# An antibody Fv against ribosomal protein bS6

A tryptophan stands out on the sheet of bacterial small ribosomal subunit protein bS6, between a hydrophobic patch and a run of charged and polar residues. This is the site the starting antibody Fv covers. All structures here are computed, as is every verdict on whether a swap strengthens, weakens or maintains binding; nothing is measured.

Target sequence: MRKYEGMIIIDPKLEEEKIKEKIEDVKKIIEKKGKIEKIDEWGKRQLAYPIKKREEGYYLVIEFEADGSVIQDLRKHMDIGTDYLRYMFIRR

Starting design: VH: QVQLVQSGAEVKKPGSSVKVSCKASGGSFSLSFISWVRQAPGQGLEWMGGIFPIFREPNYAQKFQGRVTITADESTSTAYMELSSLRSEDTAVYYCARESLRVEGGKPKVIWGQGTMVTVSS VL: DIQMTQSPSTLSASVGDRVTITCRASQSISNYLAWYQQKPGKAPKLLIYKASILQSGVPSRFSGSGSGTEFTLTISSLQPDDFATYYCQQTYSFPYTFGGGTKVEIK

Computed backbone of the complex, before any changes:
Amino acid sequence: MRKYEGMIIIDPKLEEEKIKEKIEDVKKIIEKKGKIEKIDEWGKRQLAYPIKKREEGYYLVIEFEADGSVIQDLRKHMDIGTDYLRYMFIRR
Amino acid sequence: QVQLVQSGAEVKKPGSSVKVSCKASGGSFSLSFISWVRQAPGQGLEWMGGIFPIFREPNYAQKFQGRVTITADESTSTAYMELSSLRSEDTAVYYCARESLRVEGGKPKVIWGQGTMVTVSS
Amino acid sequence: DIQMTQSPSTLSASVGDRVTITCRASQSISNYLAWYQQKPGKAPKLLIYKASILQSGVPSRFSGSGSGTEFTLTISSLQPDDFATYYCQQTYSFPYTFGGGTKVEIK
Repeated sequence: MRKYEGMIIIDPKLEEEKIKEKIEDVKKIIEKKGKIEKIDEWGKRQLAYPIKKREEGYYLVIEFEADGSVIQDLRKHMDIGTDYLRYMFIRR
Repeated sequence: QVQLVQSGAEVKKPGSSVKVSCKASGGSFSLSFISWVRQAPGQGLEWMGGIFPIFREPNYAQKFQGRVTITADESTSTAYMELSSLRSEDTAVYYCARESLRVEGGKPKVIWGQGTMVTVSS
Repeated sequence: DIQMTQSPSTLSASVGDRVTITCRASQSISNYLAWYQQKPGKAPKLLIYKASILQSGVPSRFSGSGSGTEFTLTISSLQPDDFATYYCQQTYSFPYTFGGGTKVEIK
């Protein structure tokens, strides 16, 4: 089990209910093989540059413990479709 | 205890460059947004740009585009701002400021470095 | 760029006075507004973020209100320690921009 810090940017055009669903999807993936330590919604903020023609993003920050396979599972999930604009995870 | 410590004062000639460092201790450096703000003597605050260290992607105010470079080194928890082609009107105190992307009780949402005086004179 | 217009630029007040400083944005910034206090020779100190949330450790005589384009900082009973310059800053869109500042002078 390793400690991770992550930032995930969700499409800000999604309805609030859909954004919460996308957050829950991330939580479920982590909780299968890990433990969430903290998750916070930073909220809607401007992007440093446009991503998929969006100038804003909905920022989610997360700290968790998991093995490295969870990172691969998260990437597979978030790379499908266009609902997740960007993400990055750093091992501590 | 979260702190930002900046590099020391500098005296520069016109046309040169300056690079100011901002070392963070305490808190998460990766889950933050680091801004650089300057203040000329007797003047107000001017935002120059900022960076999300986790993405290493800066955003610059258009006034400084092409002259400023903002970077972050996660291994040392240090942000940098380099301003090139210095002119006398760049004489100012340069601040870094860190916004926590997490909501934590009892901790400051935004903290500032002590400032770095940069004097540009011939 | 979003322009932040702050008023007044200077105000004089006595200890105990109620002081109000206003900040207007050139377009809606929702509630993404911060208030800072700065004393001579020192870095700014955060007082209020998200328009109305008081930063931990800031005295309760400070309060903020507003949304959209108009915002106020209120000091309910001015104290000697409140002599300073106050700045608003929008954090809605890049570039983040500050108001011009309000210098509060205590008689």

Numbering is sequential along each chain. Antibody residues are marked VH or VL, and unmarked residues belong to the target. At the start, VH covers Trp42 and the patch around Met7, while VL meets the stretch from Lys44 to Ala48.

## 1. VL Tyr32 and Ser93

With histidine in place of VL Tyr32 and proline in place of VL Ser93, predicted binding is about the same. The tyrosine in CDR-L1 hydrogen-bonds to the Lys44 backbone and rests against Arg45, whereas the shorter histidine holds no lasting contact. Proline in CDR-L3 only grazes Gln46, but neighbouring VL Tyr92 now lies against that residue, perhaps compensating. The starting design stays.

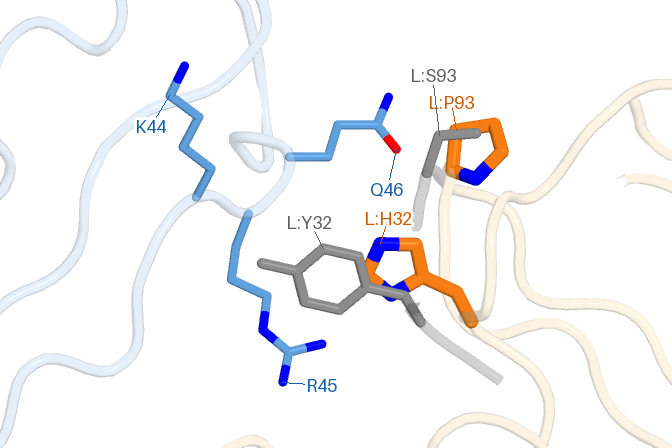
VL Tyr32 to histidine and VL Ser93 to proline near Lys44, Arg45 and Gln46, with old side chains gray, new ones orange and target residues blue. The close-ups each come from a single predicted structure, whose polar contacts are dashed; the text follows the consensus of the predictions, so the two can differ.

## 2. VH Phe52 and VL Tyr96

Aspartate in place of VH Phe52, with tryptophan in place of VL Tyr96, is predicted to bind far worse. The CDR-H2 phenylalanine sits against Met7, Trp42 and Tyr59, and the CDR-L3 tyrosine hydrogen-bonds to Arg45. The variant cannot be placed reliably, so its contacts are unknown. Burying a carboxylate among nonpolar side chains is probably costly, though the tryptophan may share the blame. Both swaps are dropped.

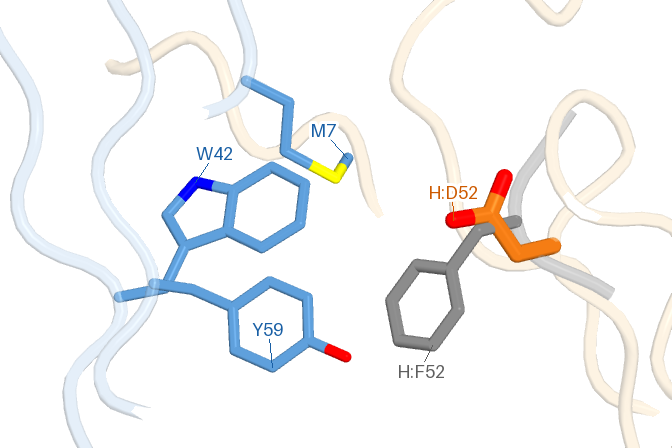
VH Phe52 to aspartate, shown with Met7, Trp42 and Tyr59.

## 3. VL Thr91 and Ser93

This variant puts aspartate in place of VL Thr91 and alanine in place of VL Ser93, and is predicted to bind better. Both CDR-L3 positions keep their contacts: the backbone hydrogen bond to Arg45 and the packing against Gln46, respectively. In addition, VL Tyr32 hydrogen-bonds to Arg45, and the VL Tyr92 backbone pairs with that of Gln46. The loop may be better seated, but neither swap can be credited alone. This becomes the best design so far.

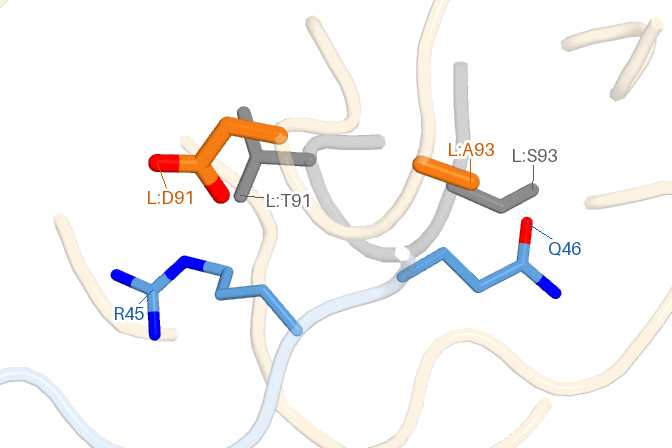
VL Thr91 to aspartate and VL Ser93 to alanine beside Arg45 and Gln46.

## 4. VH Phe29 and Leu101

Threonine in place of VH Phe29 and phenylalanine in place of VH Leu101 are together predicted to be very harmful. The CDR-H3 leucine fits among Met7, Trp42 and Val61, while VH Phe29 has no stable contact with the target. No trustworthy binding geometry emerges. The new ring may crowd the leucine's niche, or CDR-H1 may lose internal support. Neither swap is kept.

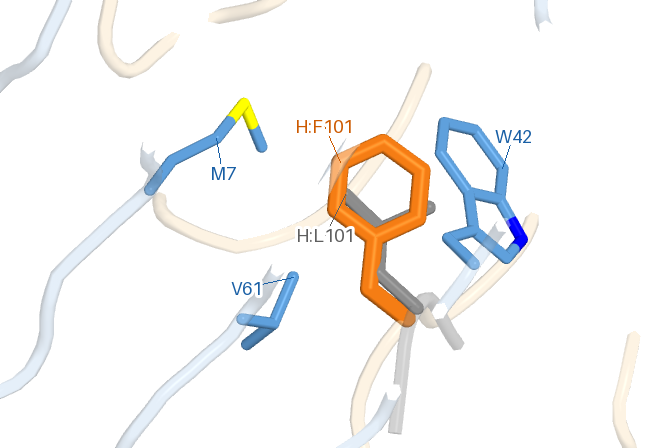
VH Leu101 to phenylalanine, shown with Met7, Trp42 and Val61.

## 5. VH Phe55 and Glu99

Methionine in place of VH Phe55, with isoleucine in place of VH Glu99, is predicted to be harmless. Methionine covers Met7, Ile9, Arg86 and Met88 as the ring does, suggesting that a flexible hydrophobic chain can serve at this CDR-H2 position. In CDR-H3, isoleucine gives up the glutamate's hydrogen bond and packing with Trp42. Arg45 gains a salt bridge to VL Asp91 but loses its bond to VL Tyr32. The best design so far is unchanged.

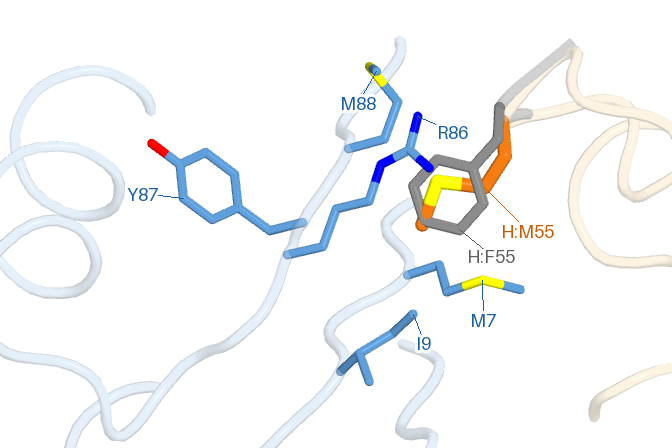
VH Phe55 to methionine among Met7, Ile9, Arg86, Tyr87 and Met88.

## 6. VH Phe33 and VL Ile29

The design is predicted to bind better with leucine in place of VH Phe33 and valine in place of VL Ile29. The CDR-H1 phenylalanine makes no consistent target contact, but leucine settles against Trp42, where a branched chain may fit more easily than a flat ring. VL position 29 stays off the interface, and VL Tyr92 now leans on Arg45. The leucine is the more obvious explanation, although it is not tested alone. Both swaps carry forward.

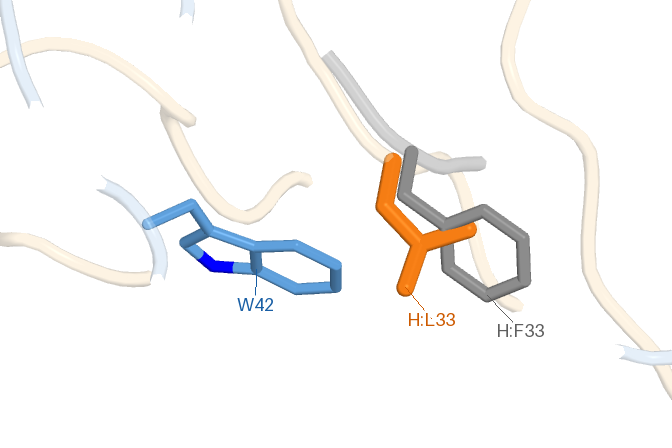
VH Phe33 to leucine next to Trp42.

## 7. VL Ala93

Methionine in place of VL Ala93 is predicted to bind much worse. It touches Gln46 just as alanine does, while VH Glu99 loses its hydrogen bond to Trp42. That loss is an incomplete explanation, since variant 5 tolerates it. Serine, proline and alanine are all compact, so the longer chain may disturb how CDR-L3 sits. Alanine stays.

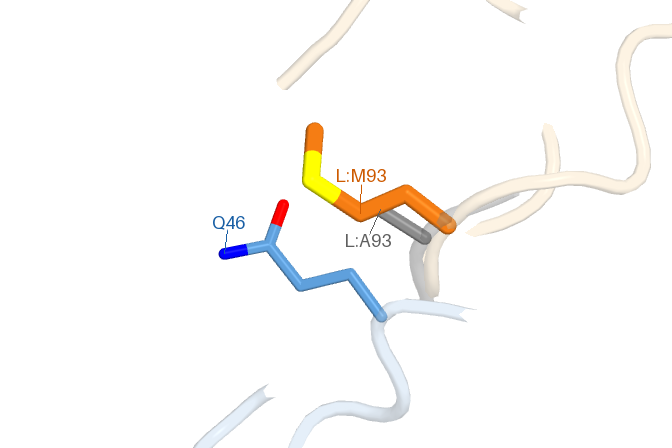
VL Ala93 to methionine beside Gln46.

## 8. VL Asn31

Isoleucine in place of VL Asn31 is predicted to be helpful. Neither side chain at this CDR-L1 position engages the target steadily, and the only contact change is a lost salt bridge between VH Glu99 and Arg45. The contacts do not explain the gain. Isoleucine joins the best design so far.

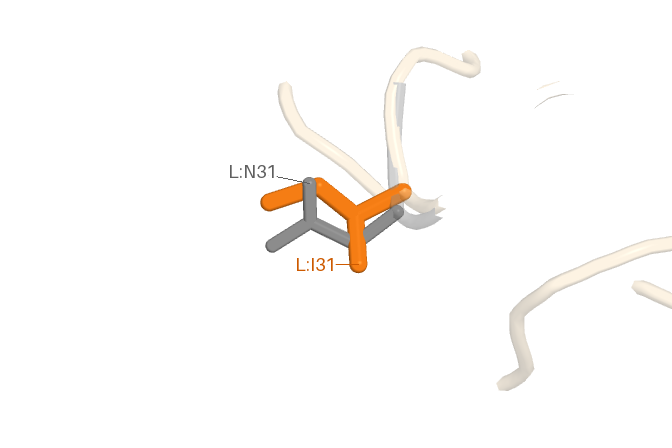
VL Asn31 to isoleucine, with no target residue near enough to draw.

## 9. VH Ser30 and Leu101

With alanine in place of VH Ser30 and phenylalanine in place of VH Leu101, the variant is predicted to bind far worse. Alanine keeps the CDR-H1 serine's contact with Ile90 but cannot make its hydrogen bond to Arg92. Phenylalanine meets the same residues as leucine, and VH Glu74 comes close to the similarly charged Glu5. Both variants carrying VH Phe101 fare badly, suggesting the ring is too bulky, though each has a companion swap. This pair is discarded.

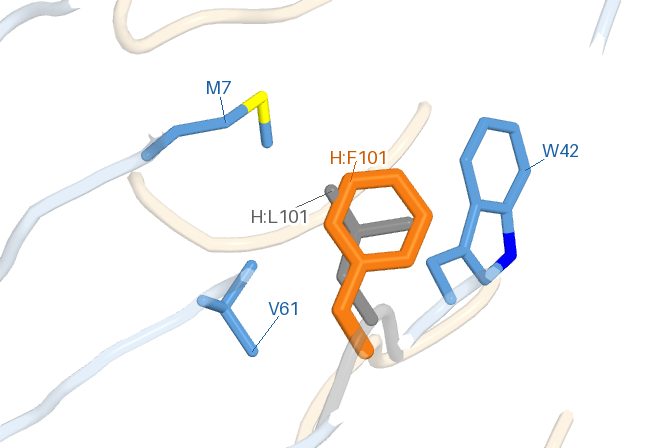
VH Leu101 to phenylalanine against Met7, Trp42 and Val61.

## 10. VH Pro58 and VL Tyr96

Alanine in place of VH Pro58, alongside phenylalanine in place of VL Tyr96, is predicted to bind better. The CDR-H2 position stays clear of the target. By now VL Tyr96 only brushes Trp42, and phenylalanine does likewise. VL Asp91 gains a salt bridge to Arg45. Removing the tyrosine hydroxyl may let that pair form, but a shift from losing the proline is also possible. Both swaps are retained.

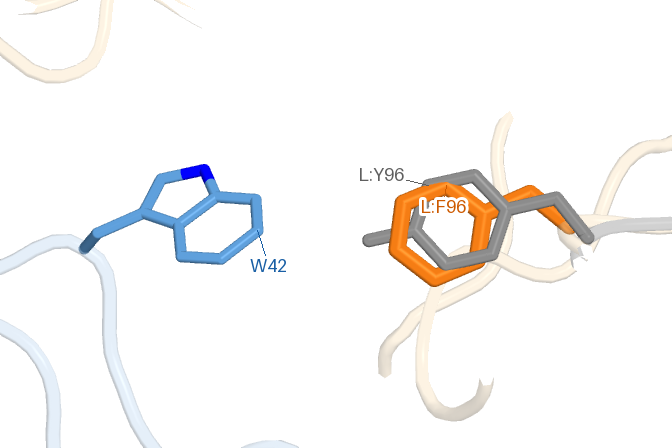
VL Tyr96 to phenylalanine near Trp42.

## 11. VH Phe52

On its own, valine in place of VH Phe52 is predicted to be very harmful. The ring spans Met7, Trp42 and Tyr59, while valine scarcely reaches Met7. Nearby packing also thins: VH Leu33 leaves Trp42, VH Ile54 leaves Met7 and VH Phe55 leaves Tyr87. New VL contacts with Trp42, Gln46 and Leu47 do not make up for it. Together with variant 2, this suggests the position needs bulk as well as hydrophobicity. Phenylalanine remains.

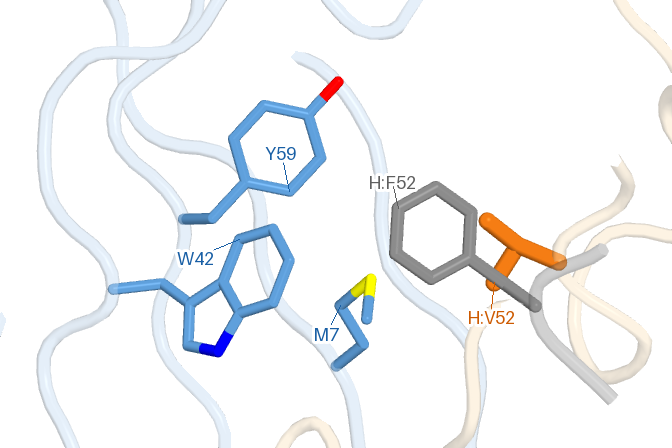
VH Phe52 to valine, shown with Met7, Trp42 and Tyr59.

## 12. VH Glu99 and Val103

Arginine in place of VH Glu99 and threonine in place of VH Val103 give a variant predicted to bind worse. Threonine preserves the CDR-H3 backbone bonds to Lys38 and Asp40 and adds a hydrogen bond to Asp40. Arginine, however, loses the glutamate's hold on Trp42 and brings positive charge close to Arg45, and VH Leu33 slips off Trp42. Repulsion plausibly outweighs the added bond. Neither swap is adopted.

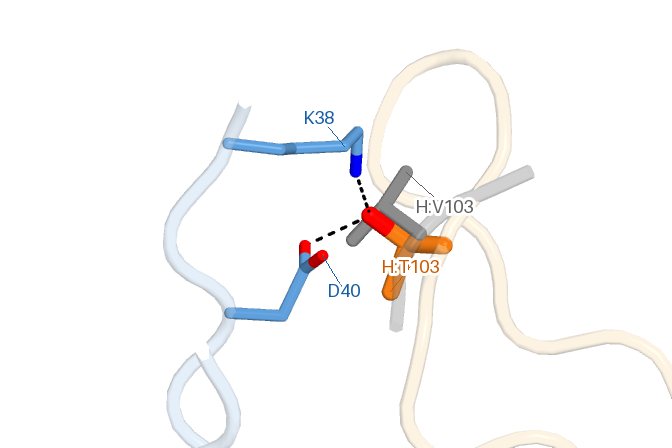
VH Val103 to threonine beside Lys38 and Asp40.

## 13. VH Glu99 and VL Pro95

Arginine in place of VH Glu99, now with valine in place of VL Pro95, is predicted to bind far worse. Arginine again approaches Arg45, the VL Asp91 salt bridge breaks, and VH Leu33 leaves Trp42. VL position 95 has no steady target contact either way, but proline often shapes CDR-L3, so its removal may compound the charge conflict. The best design so far stands.

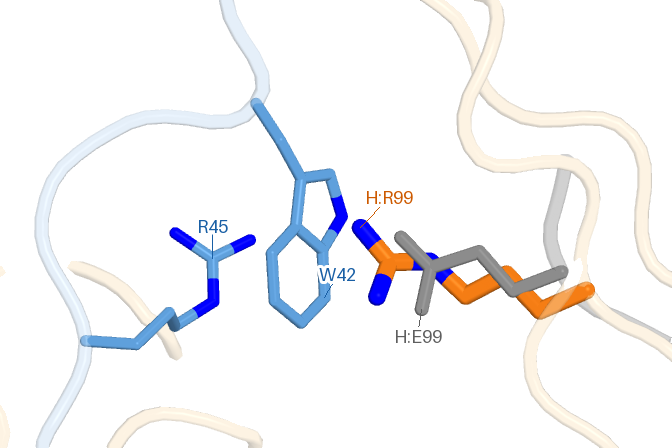
VH Glu99 to arginine near Trp42 and Arg45.

## 14. VH Glu99 and VL Phe96

Predicted binding is essentially unchanged with glutamine in place of VH Glu99 and glutamate in place of VL Phe96. Glutamine keeps both the hydrogen bond and the packing with Trp42. The new glutamate loses the ring's faint contact there, and VH Leu33 also disengages. Since isoleucine and glutamine are both tolerated in their pairs, avoiding positive charge at VH position 99 seems to matter more than supplying negative charge. The swaps are not carried forward.

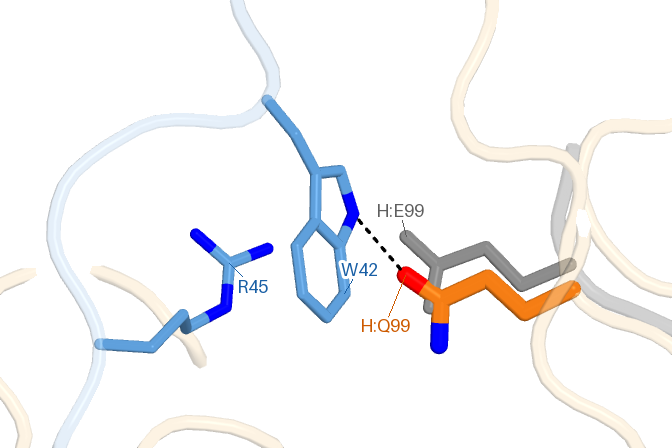
VH Glu99 to glutamine near Trp42 and Arg45.

## 15. VH Ser28 and VL Asp91

Glycine in place of VH Ser28, with asparagine in place of VL Asp91, is predicted to be harmless. Glycine forfeits the CDR-H1 hydrogen bond to Glu5. Asparagine loses the salt bridge to Arg45 but keeps the backbone hydrogen bond, and VH Arg102 no longer lies against Glu63. These side-chain contacts appear dispensable here, perhaps because water can replace them. The best design so far stays.

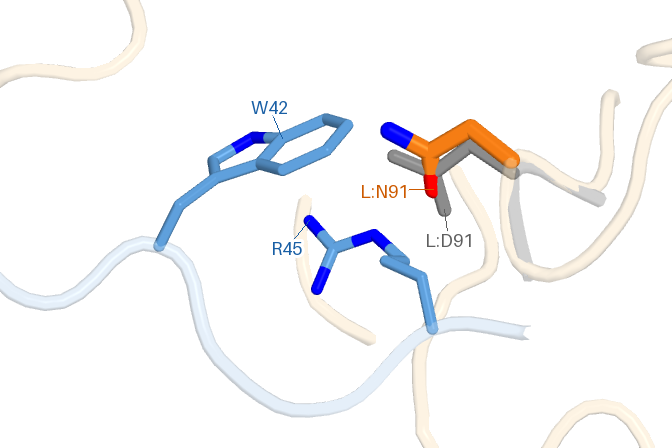
VL Asp91 to asparagine, shown with Trp42 and Arg45.

## 16. VH Leu31 and Ile54

Lysine in place of VH Leu31, with methionine in place of VH Ile54, is predicted to bind much worse. The CDR-H1 leucine lies across Glu5, Val61 and Glu63, and the CDR-H2 isoleucine covers Gly6, Met7, Met88 and Ile90. The variant's placement is too uncertain to assign contacts. Lysine might seem suited to the nearby glutamates, but replacing both branched side chains may spoil a close fit to the sheet. Both swaps are dropped.

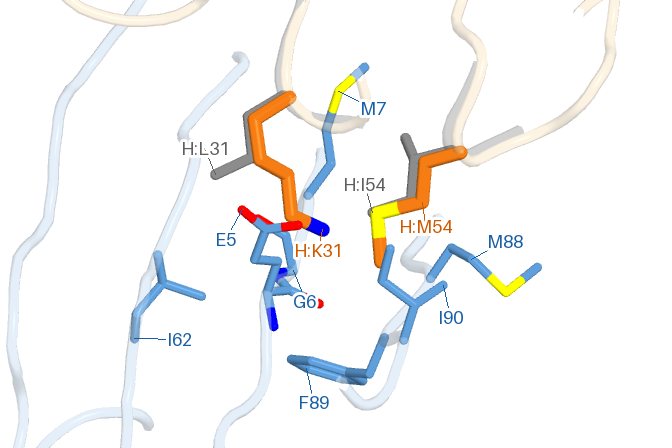
VH Ile54 to methionine and VH Leu31 to lysine, overlaid on the earlier design's pose near Glu5, Gly6, Met7, Met88 and Ile90.

## The final design

Variant 10 is the best overall. It carries VH Leu33 and Ala58 with VL Val29, Ile31, Asp91, Ala93 and Phe96. It is predicted to bind far better than the start, with a confidently modelled interface.

Final design: VH: QVQLVQSGAEVKKPGSSVKVSCKASGGSFSLSLISWVRQAPGQGLEWMGGIFPIFREANYAQKFQGRVTITADESTSTAYMELSSLRSEDTAVYYCARESLRVEGGKPKVIWGQGTMVTVSS VL: DIQMTQSPSTLSASVGDRVTITCRASQSVSIYLAWYQQKPGKAPKLLIYKASILQSGVPSRFSGSGSGTEFTLTISSLQPDDFATYYCQQDYAFPFTFGGGTKVEIK

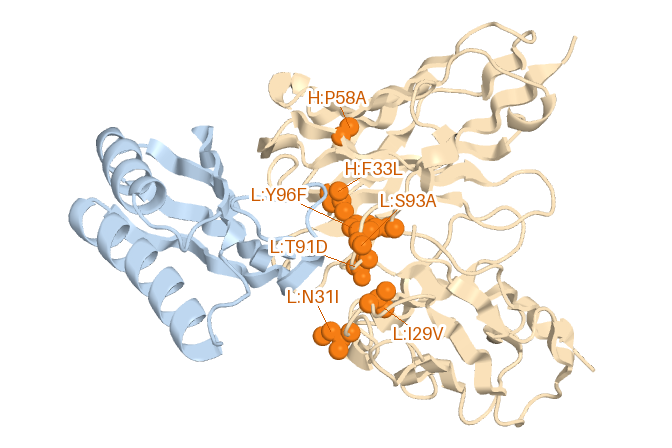
The final complex, with the target pale blue, the binder pale orange and side chains that differ from the start as orange spheres.

## What this target wants

The predictions favor closely fitted hydrophobic side chains over Met7 and Trp42. The clearest case is a large ring at VH position 52. Around it sit leucines at VH positions 31, 33 and 101, isoleucine at 54, and phenylalanine or methionine at 55, although the evidence for these comes from paired swaps.

Along Lys44 to Ala48, the favored arrangement has CDR-L3 backbone hydrogen bonds to Arg45 and Gln46, with a small residue at VL position 93. Acidic or neutral side chains suit VL position 91 and VH position 99, near Arg45. VL Ile31 is also favored, for reasons the contacts leave open.

The predictions argue against a small or charged residue at VH position 52, a long chain at VL position 93, arginine at VH position 99 and, less certainly, a ring at VH position 101 or replacing VH Leu31 and Ile54 together.